Tuning a minibinder against an L7Ae family protein

The starting design is a 64-residue helical minibinder that rests its second, third and fourth helices against a ribosomal L7Ae/L30e/S12e/Gadd45 family protein from Oceanirhabdus.

Starting design: SVSIDDVRSRADLERMIRATPRGRENIRFLRRRNPGLRSDDAAARYIIEIFGGDAAMIVEHLNL

Target: MNKFYNLIGMAKKAGKVSVGYNKCEEAILVNRSSLIITSEELSQNSLKKFKNSCEKHNVKMILNASSEELRRLLGKDKMIKVVSIDNKGFARKLWELWQEDIKCGGDHIDKN

The two are predicted to dock like this:
């Protein structure tokens, strides 16, 4: 997972990351968001709201990213529960890295 | 014969990443976060690896 979180950090340095519930919802509603990443710390009620907004606006979602890595990345003393990637290139590469990591890092049956 | 596209190889991209302020900023960030990146050269190669070697994406997204 190091590449995934490192790329989020690079996206933030490029000014292409929105952090927190309100900024992420705004990014979706104004069609600035290309990818929503939620951590395991996001409440189920909030997750349902983001799923609905992302579906309506055709925005992909990544679920259960590490809240610890997101907090360390952003240097905040507050829990980071959701971020938005506001650039298509970064979003596409983050999506690809996440899918590869799930295949390699999880206890999955996919070993063809 | 050498084409202009061949001159814009991985080595050229590594040099650009190390030479630009934005590239150096990302190298410092990655090295602090990843102690196994023991040199600026290693970090520049890692940036290229993260983007799958796509020079256009790297130039665009790092403002090189």
């Amino acid at each position: 997972m190091n590449k995934f979180y490192n790329l989020i950090g690079m996206a933030k340095k490029a000014g292409k990351v929105s952090v927190g519930y309100n900024k992420c919802e705004e990014a979706i509603l104004v069609n600035r968001s290309s990818l929503i990443i939620t951590s395991e710390e996001l409440s189920q009620n909030s997750l349902k709201k983001f799923k609905n907004s992302c579906e309506k606006h055709n925005v992909k979602m990544i679920l259960n990213a590490s809240s610890e890595e997101l907090r360390r990345l952003l240097g905040k003393d507050k829990m980071i529960k959701v971020v938005s990637i506001d650039n298509k290139g970064f979003a596409r590469k983050l999506w690809e890295l996440w899918q590869e990591d799930i295949k390699c890092g999880g206890d999955h049956i996919d070993k063809n | 014969s050498v084409s202009i596209d061949d001159v814009r190889s991985r080595a050229d991209l590594e040099r650009m990443i190390r030479a630009t302020p934005r590239g150096r900023e990302n190298i410092r960030f990655l090295r602090r976060r990843n102690p196994g990146l023991r040199s600026d050269d290693a970090a520049a190669r890692y940036i290229i690896e993260i983007f799958g070697g796509d020079a256009a994406m790297i130039v665009e997204h790092l403002n090189l």

Binder residues Asn26, Leu30, Ile47 and Phe51 gather around the target's Met10, while binder residues Arg33, Asn34 and Tyr46 hydrogen-bond to the target's Asn6. Salt bridges join binder Glu25 and Glu49 to target Lys13 and Lys3, respectively, and helix 4 lies over target Gly89, Phe90 and Lys93.

All structures and outcomes here are computed predictions, untested in the laboratory. Each round applies one or more swaps to the parent, the best design so far, and is judged against it.

1. R33N replaces a helix 2 arginine that hydrogen-bonds to target Asn6, forms a salt bridge with target Glu69 and sits close to target Arg72. The variant ranks higher and becomes the parent. Asn33 makes a backbone hydrogen bond to that Arg72 and rests against target Leu73. Removing the repulsion between neighboring positive charges probably helps offset the lost salt bridge.

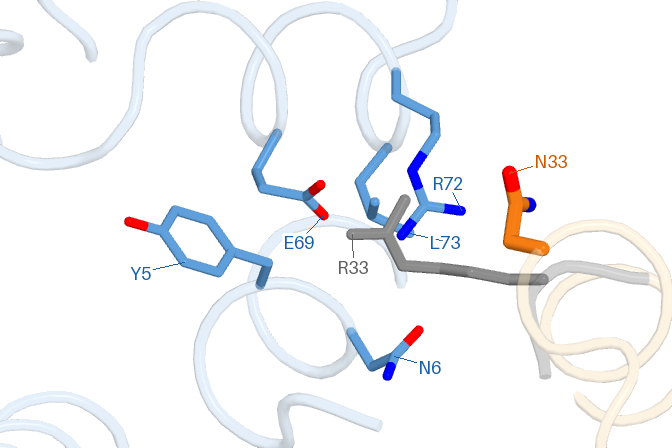
R33N near target Asn6, Glu69, Arg72 and Leu73, with the old side chain gray, the new one orange and target residues blue. Throughout, dashed lines are the polar contacts of just the one model drawn; only those that persist from model to model count as bonds in the text.

2. E25Q/N33Q/I50M alters the glutamate paired with target Lys13, the new asparagine beside target Arg72, and a helix 3 isoleucine lying on target Lys3 and Leu7. Computed binding is about unchanged, so the parent stays. Gln25 touches the target's Lys13 without a salt bridge, Gln33 hydrogen-bonds to its Arg72, and Met50 meets its Leu7 and Met10. Keeping an amide at 33 and a hydrophobic side chain at 50 may explain the tolerance.

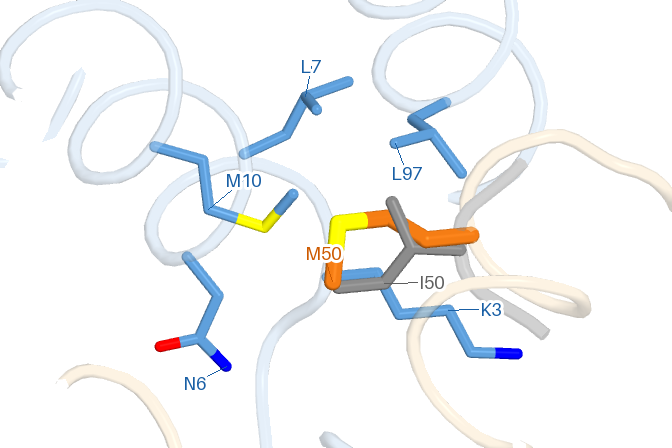
I50M among target Lys3, Leu7 and Met10.

3. F29R/L30A/I50P changes Phe29, which covers target Gly9, Met10, Lys13 and Leu73, along with Leu30, on target Asn6 and Met10, and Ile50, on target Lys3 and Leu7. By the model, this design is far less likely to bind, and it is dropped. No reliable bound arrangement emerges. Charge on a largely nonpolar patch, a shortened contact residue and a helix-breaking proline could each be responsible.

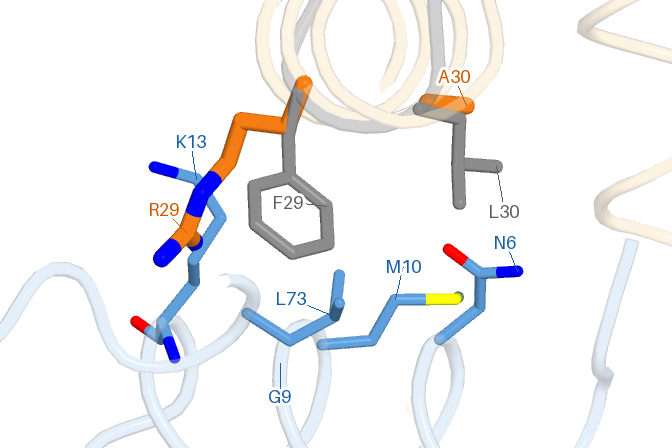
F29R/L30A laid onto the parent's pose, beside target Asn6, Gly9, Met10, Lys13 and Leu73.

4. I4V trims a loop isoleucine that has no lasting contact with the target. The ranking holds level and the parent is kept. Val4 also stays clear of the interface, so losing one carbon here seems to matter little.

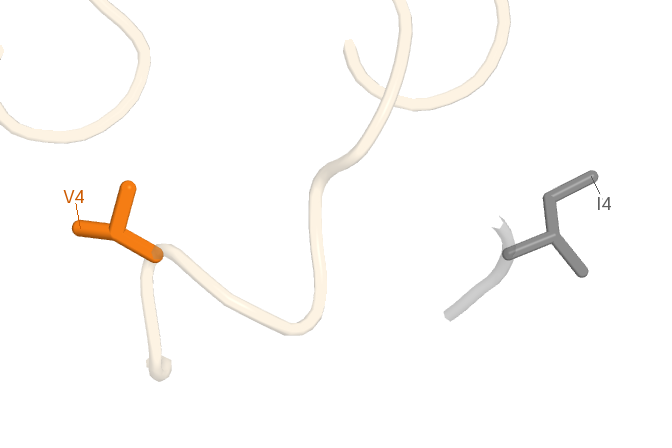
I4V with the parent laid onto the new pose and no target residue near enough to draw.

5. L30P/I47L changes two binder residues that touch target Met10, with Leu30 also reaching target Asn6. Computed binding goes down sharply, and neither swap is kept. The model cannot place the binder with confidence. Proline is the likelier culprit, since it lacks the backbone NH that helix 2 needs for hydrogen bonding, but the swaps are not tested apart.

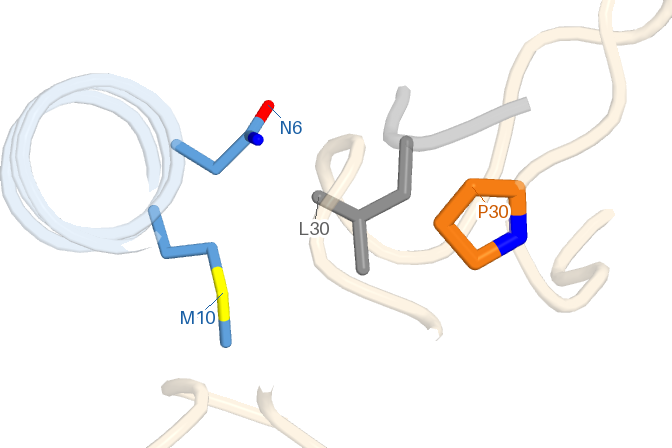
L30P laid onto the parent's pose, next to target Asn6 and Met10.

6. F29L/I47V/F51Y edits three neighbors of target Met10. Binder Phe29 also spans target Gly9, Lys13 and Leu73, and binder Phe51 touches target Leu7. The variant ranks far lower and is set aside. Leu29 reaches only target Gly9 and Met10, Val47 still touches that methionine, and Tyr51 trades it for target Lys93. Thinner hydrophobic coverage is a plausible cause, though no single swap can be blamed.

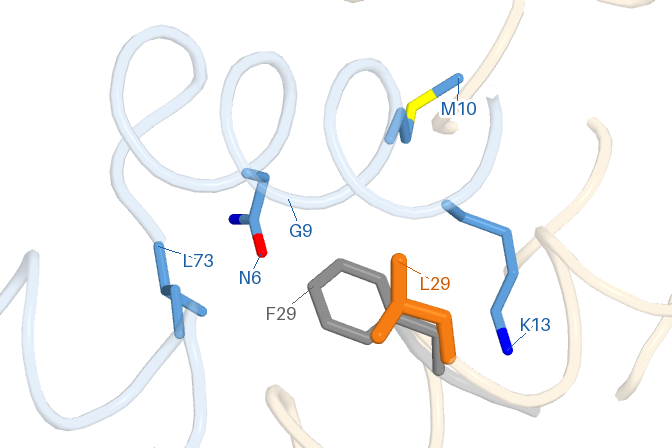
F29L facing target Gly9, Met10, Lys13 and Leu73.

7. N26L/N34H replaces a helix 2 asparagine against target Met10 and a loop asparagine that touches target Met1 and hydrogen-bonds to target Asn6. The model finds binding much less likely, and the parent stands. Both new residues preserve those contacts, so their own interactions do not explain the drop. Elsewhere, binder Glu25 loses its salt bridge and binder Asn33 its backbone hydrogen bond, which may signal a shift of helix 2.

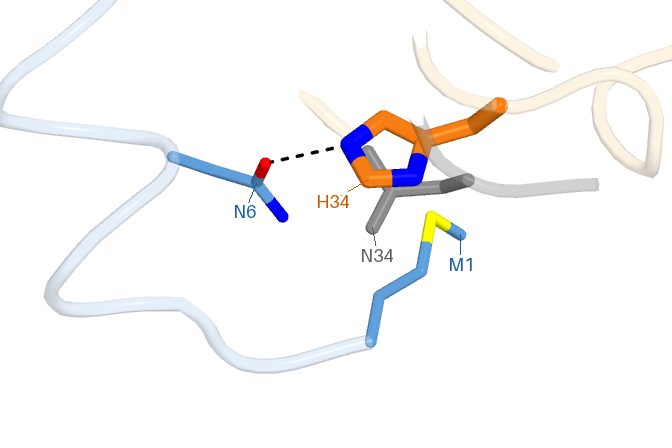
N34H beside target Met1 and Asn6.

8. I50D puts an aspartate where isoleucine lies against target Lys3 and Leu7. Computed binding falls steeply, and the swap is discarded. No dependable pose is found. Although aspartate might pair with the lysine, burying its charge against leucine is probably too costly. That reading fits the tolerance of methionine in round 2.

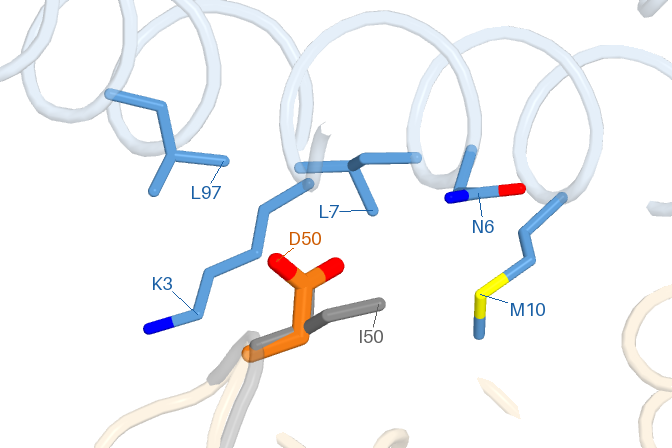
I50D laid onto the parent's pose, near target Lys3, Leu7 and Met10.

9. E25H exchanges the helix 2 glutamate that forms a salt bridge with target Lys13. The design ranks alongside the parent, which is retained. His25 still leans on the lysine without the charge pair. As in round 2, this bridge appears dispensable, as is common where water competes for the charges.

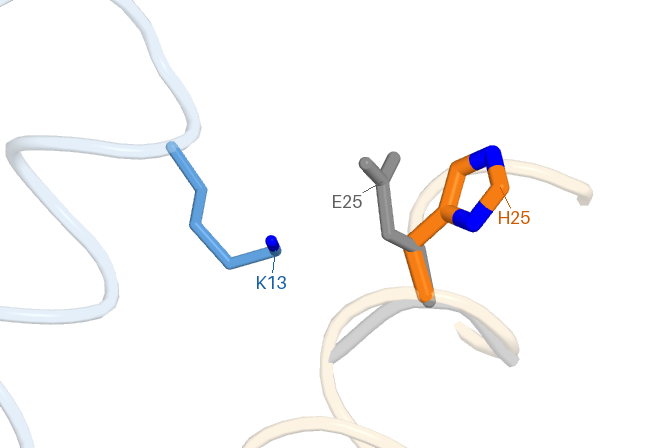
E25H next to target Lys13.

10. N34R/I47M changes the loop asparagine on target Met1 and Asn6 and the helix 3 isoleucine on target Met10. The result ranks lower and is not carried forward. Arg34 finds no steady partner, Met47 only grazes the target methionine, and binder Asn33 again loses its backbone hydrogen bond. The longer, more flexible side chains seem to fit poorly, though their shares of the loss are unknown.

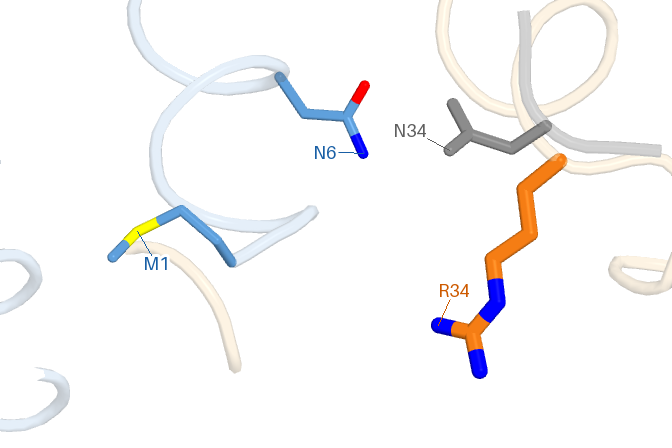
N34R with target Met1 and Asn6.

11. I4V/N26Y/L64A combines swaps at two loop positions lacking steady target contact with one at Asn26, which touches target Met10. Computed binding goes up, and all three pass into the new parent. Tyr26 lies on that methionine, while Val4 and Ala64 remain unengaged. Binder Arg22 gains contact with target Ala14, although binder Glu25 loses its salt bridge and binder Met57 leaves target Gly89. Because I4V alone makes little difference, an aromatic ring against methionine is an attractive explanation, but L64A may contribute.

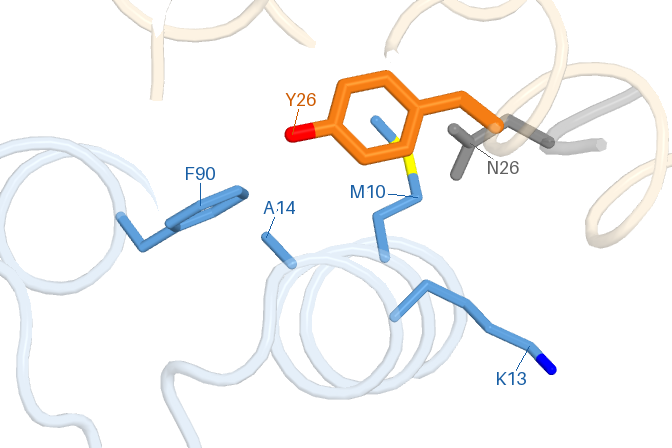
N26Y among target Met10, Lys13, Ala14 and Phe90.

12. M57Y/H61A alters helix 4, where Met57 touches target Lys93, and His61 lies on target Gly89 and Phe90 and hydrogen-bonds to the latter's backbone. This design is more likely to bind, by the model, and takes over as parent. Tyr57 lies along target Arg92 and Lys93 and hydrogen-bonds to target Glu96, while Ala61 keeps contact with target Phe90. Tyrosine plausibly suits this patch by offering a ring to the long basic side chains and a hydroxyl to the acid. The gain, however, belongs to the pair of swaps.

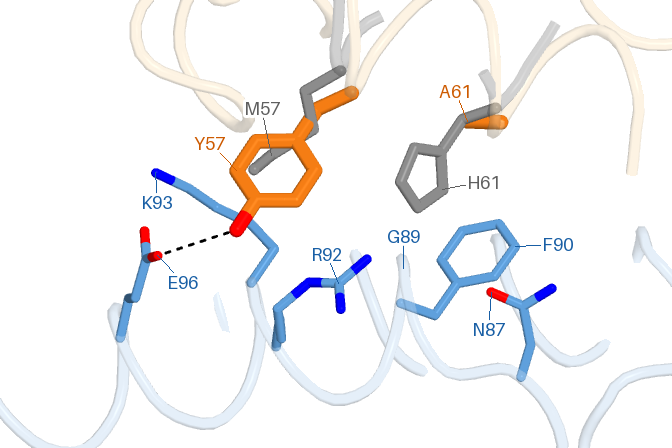
M57Y/H61A opposite target Gly89, Phe90, Arg92, Lys93 and Glu96.

13. A42E replaces a helix 3 alanine with no steady target contact. Computed binding hardly moves, leaving the parent in place. Glu42 has no target partner either, and its charge is probably accommodated by water.

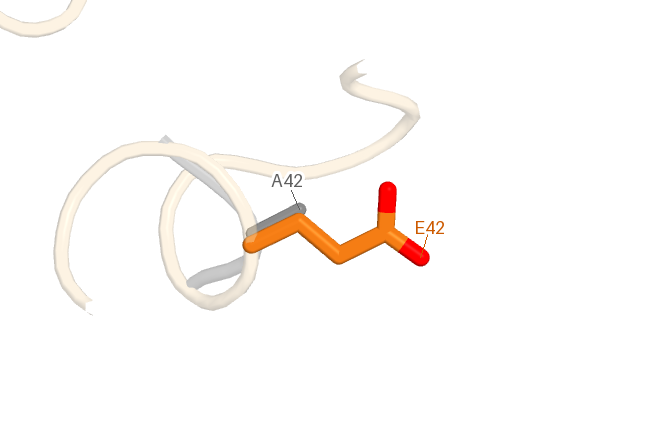
A42E, with no target residue close enough to draw.

14. R22Q changes a helix 2 arginine that hydrogen-bonds to the backbone of target Lys13 and touches target Ala14. The variant ranks about the same and is not adopted. Gln22 merely brushes both target residues, suggesting that the arginine's contacts add little.

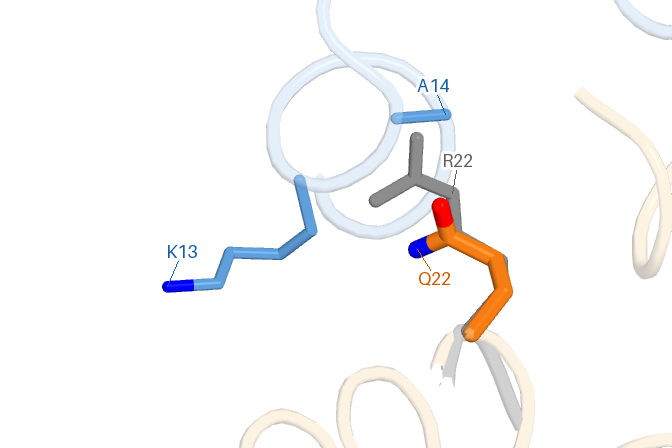
R22Q near target Lys13 and Ala14.

15. R22I replaces the same arginine, at target Lys13 and Ala14, with a branched hydrophobic residue. By the model, binding is about as likely as before, so Arg22 stays. Ile22 rests on the target alanine, but its side chain cannot hydrogen-bond. This position seems to accept quite different chemistries.

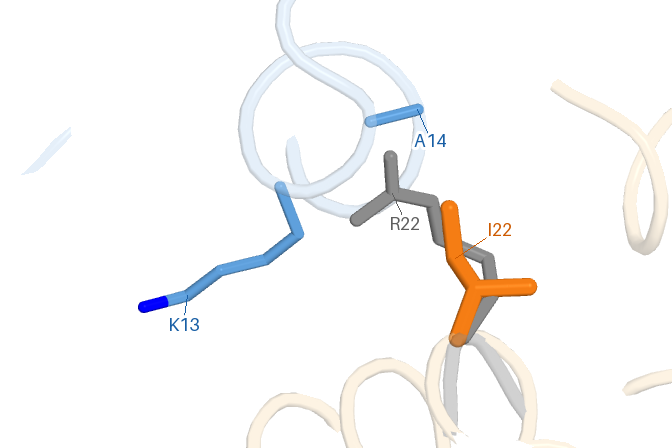
R22I near target Lys13 and Ala14.

16. E49V/A64K edits a helix 3 glutamate lying against target Lys3 and the terminal alanine, which skims target Ala14, Lys16 and Phe90. The design ranks far below the parent and is dropped. Val49 only grazes target Asn22, and Lys64 makes no lasting contact. Binder Arg22 loses target Ala14, and binder Tyr57 loses its hydrogen bond to target Glu96. The binder appears to have shifted, perhaps because removing an acid and adding a base both disfavor this lysine-rich surface.

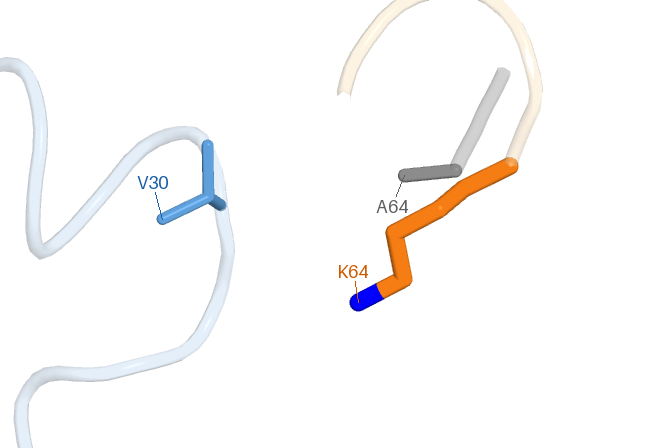
A64K with the parent laid onto the new pose, near target Val30.

17. Y26F removes the hydroxyl from the binder tyrosine on target Met10 and Ala14. Computed binding stays level, and the parent keeps its tyrosine. Phe26 still covers the methionine, though binder Arg22 loses its hydrogen bond to the target backbone. The hydroxyl therefore seems unnecessary.

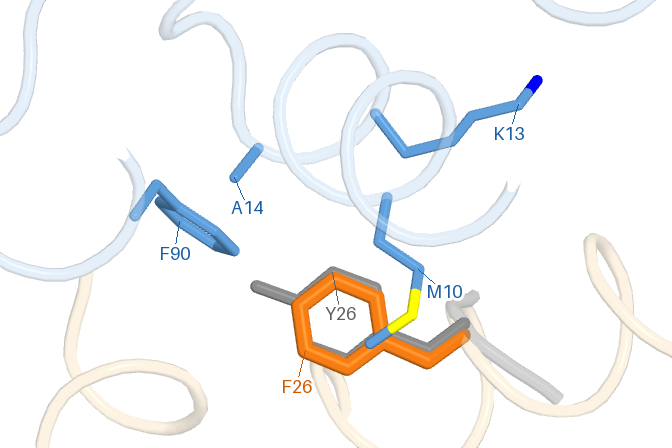
Y26F beside target Met10, Lys13, Ala14 and Phe90.

18. F29W/L30N/A61I changes the phenylalanine across target Gly9, Met10, Lys13 and Leu73, the leucine on target Asn6 and Met10, and the alanine on target Phe90. Binding becomes far less likely, by the model, and the parent remains. Trp29 and Ile61 keep their predecessors' partners, whereas Asn30 hydrogen-bonds to target Asn6 and leaves target Met10. Binder Tyr46 loses its hold on that Asn6, and binder Asn33 loses its backbone hydrogen bond. A polar residue at 30 may disturb both packing and hydrogen bonding, although the added bulk at 29 and 61 could also hurt.

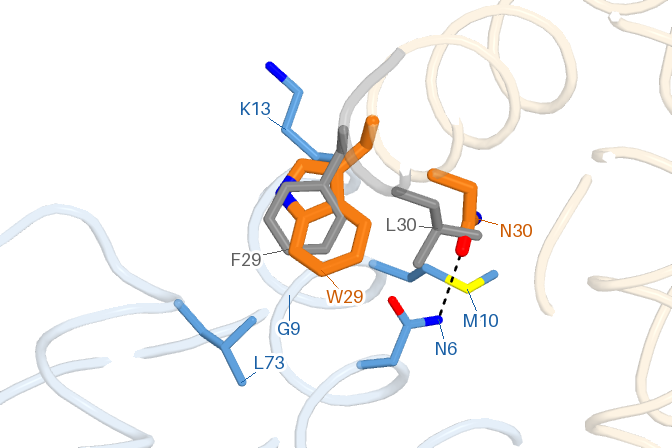
F29W/L30N facing target Asn6, Gly9, Met10, Lys13 and Leu73.

The best design overall comes from round 12 and carries I4V/N26Y/R33N/M57Y/H61A/L64A. It ranks far higher than the start, and its interface is predicted with confidence.

Final design: SVSVDDVRSRADLERMIRATPRGREYIRFLRRNNPGLRSDDAAARYIIEIFGGDAAYIVEALNA

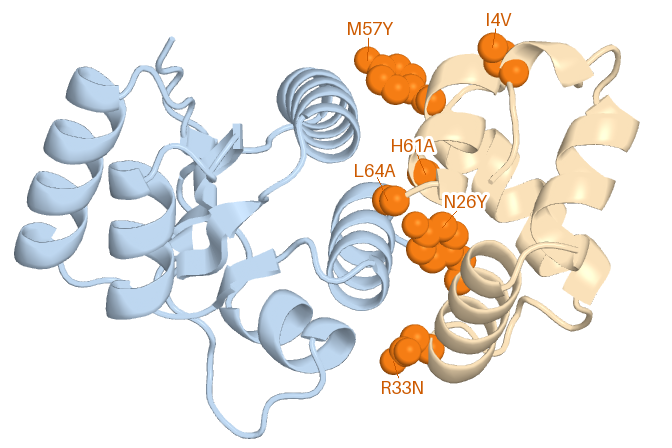
The whole final complex, with the target pale blue, the binder pale orange and side chains that differ from the start as orange spheres.

The predictions favor a hydrophobic cluster around target Leu7 and Met10, built from binder Phe29, Leu30, Ile47, Ile50 and Phe51, with tyrosine or phenylalanine at 26. Beside it, they favor a neutral amide at binder position 33, near target Arg72, and hydrogen bonds from binder Asn34 and Tyr46 to target Asn6. On helix 4, the preferred combination is a tyrosine at 57 reaching target Glu96 and a small alanine at 61. Binder positions 4, 22, 25 and 42 tolerate the swaps tried.

The clearest thing to avoid is aspartate at binder position 50. Less directly, the combined swaps warn against prolines in the interface helices, smaller or more polar residues in the hydrophobic cluster, larger residues at 34, and removing the acid at 49 while adding a base at 64.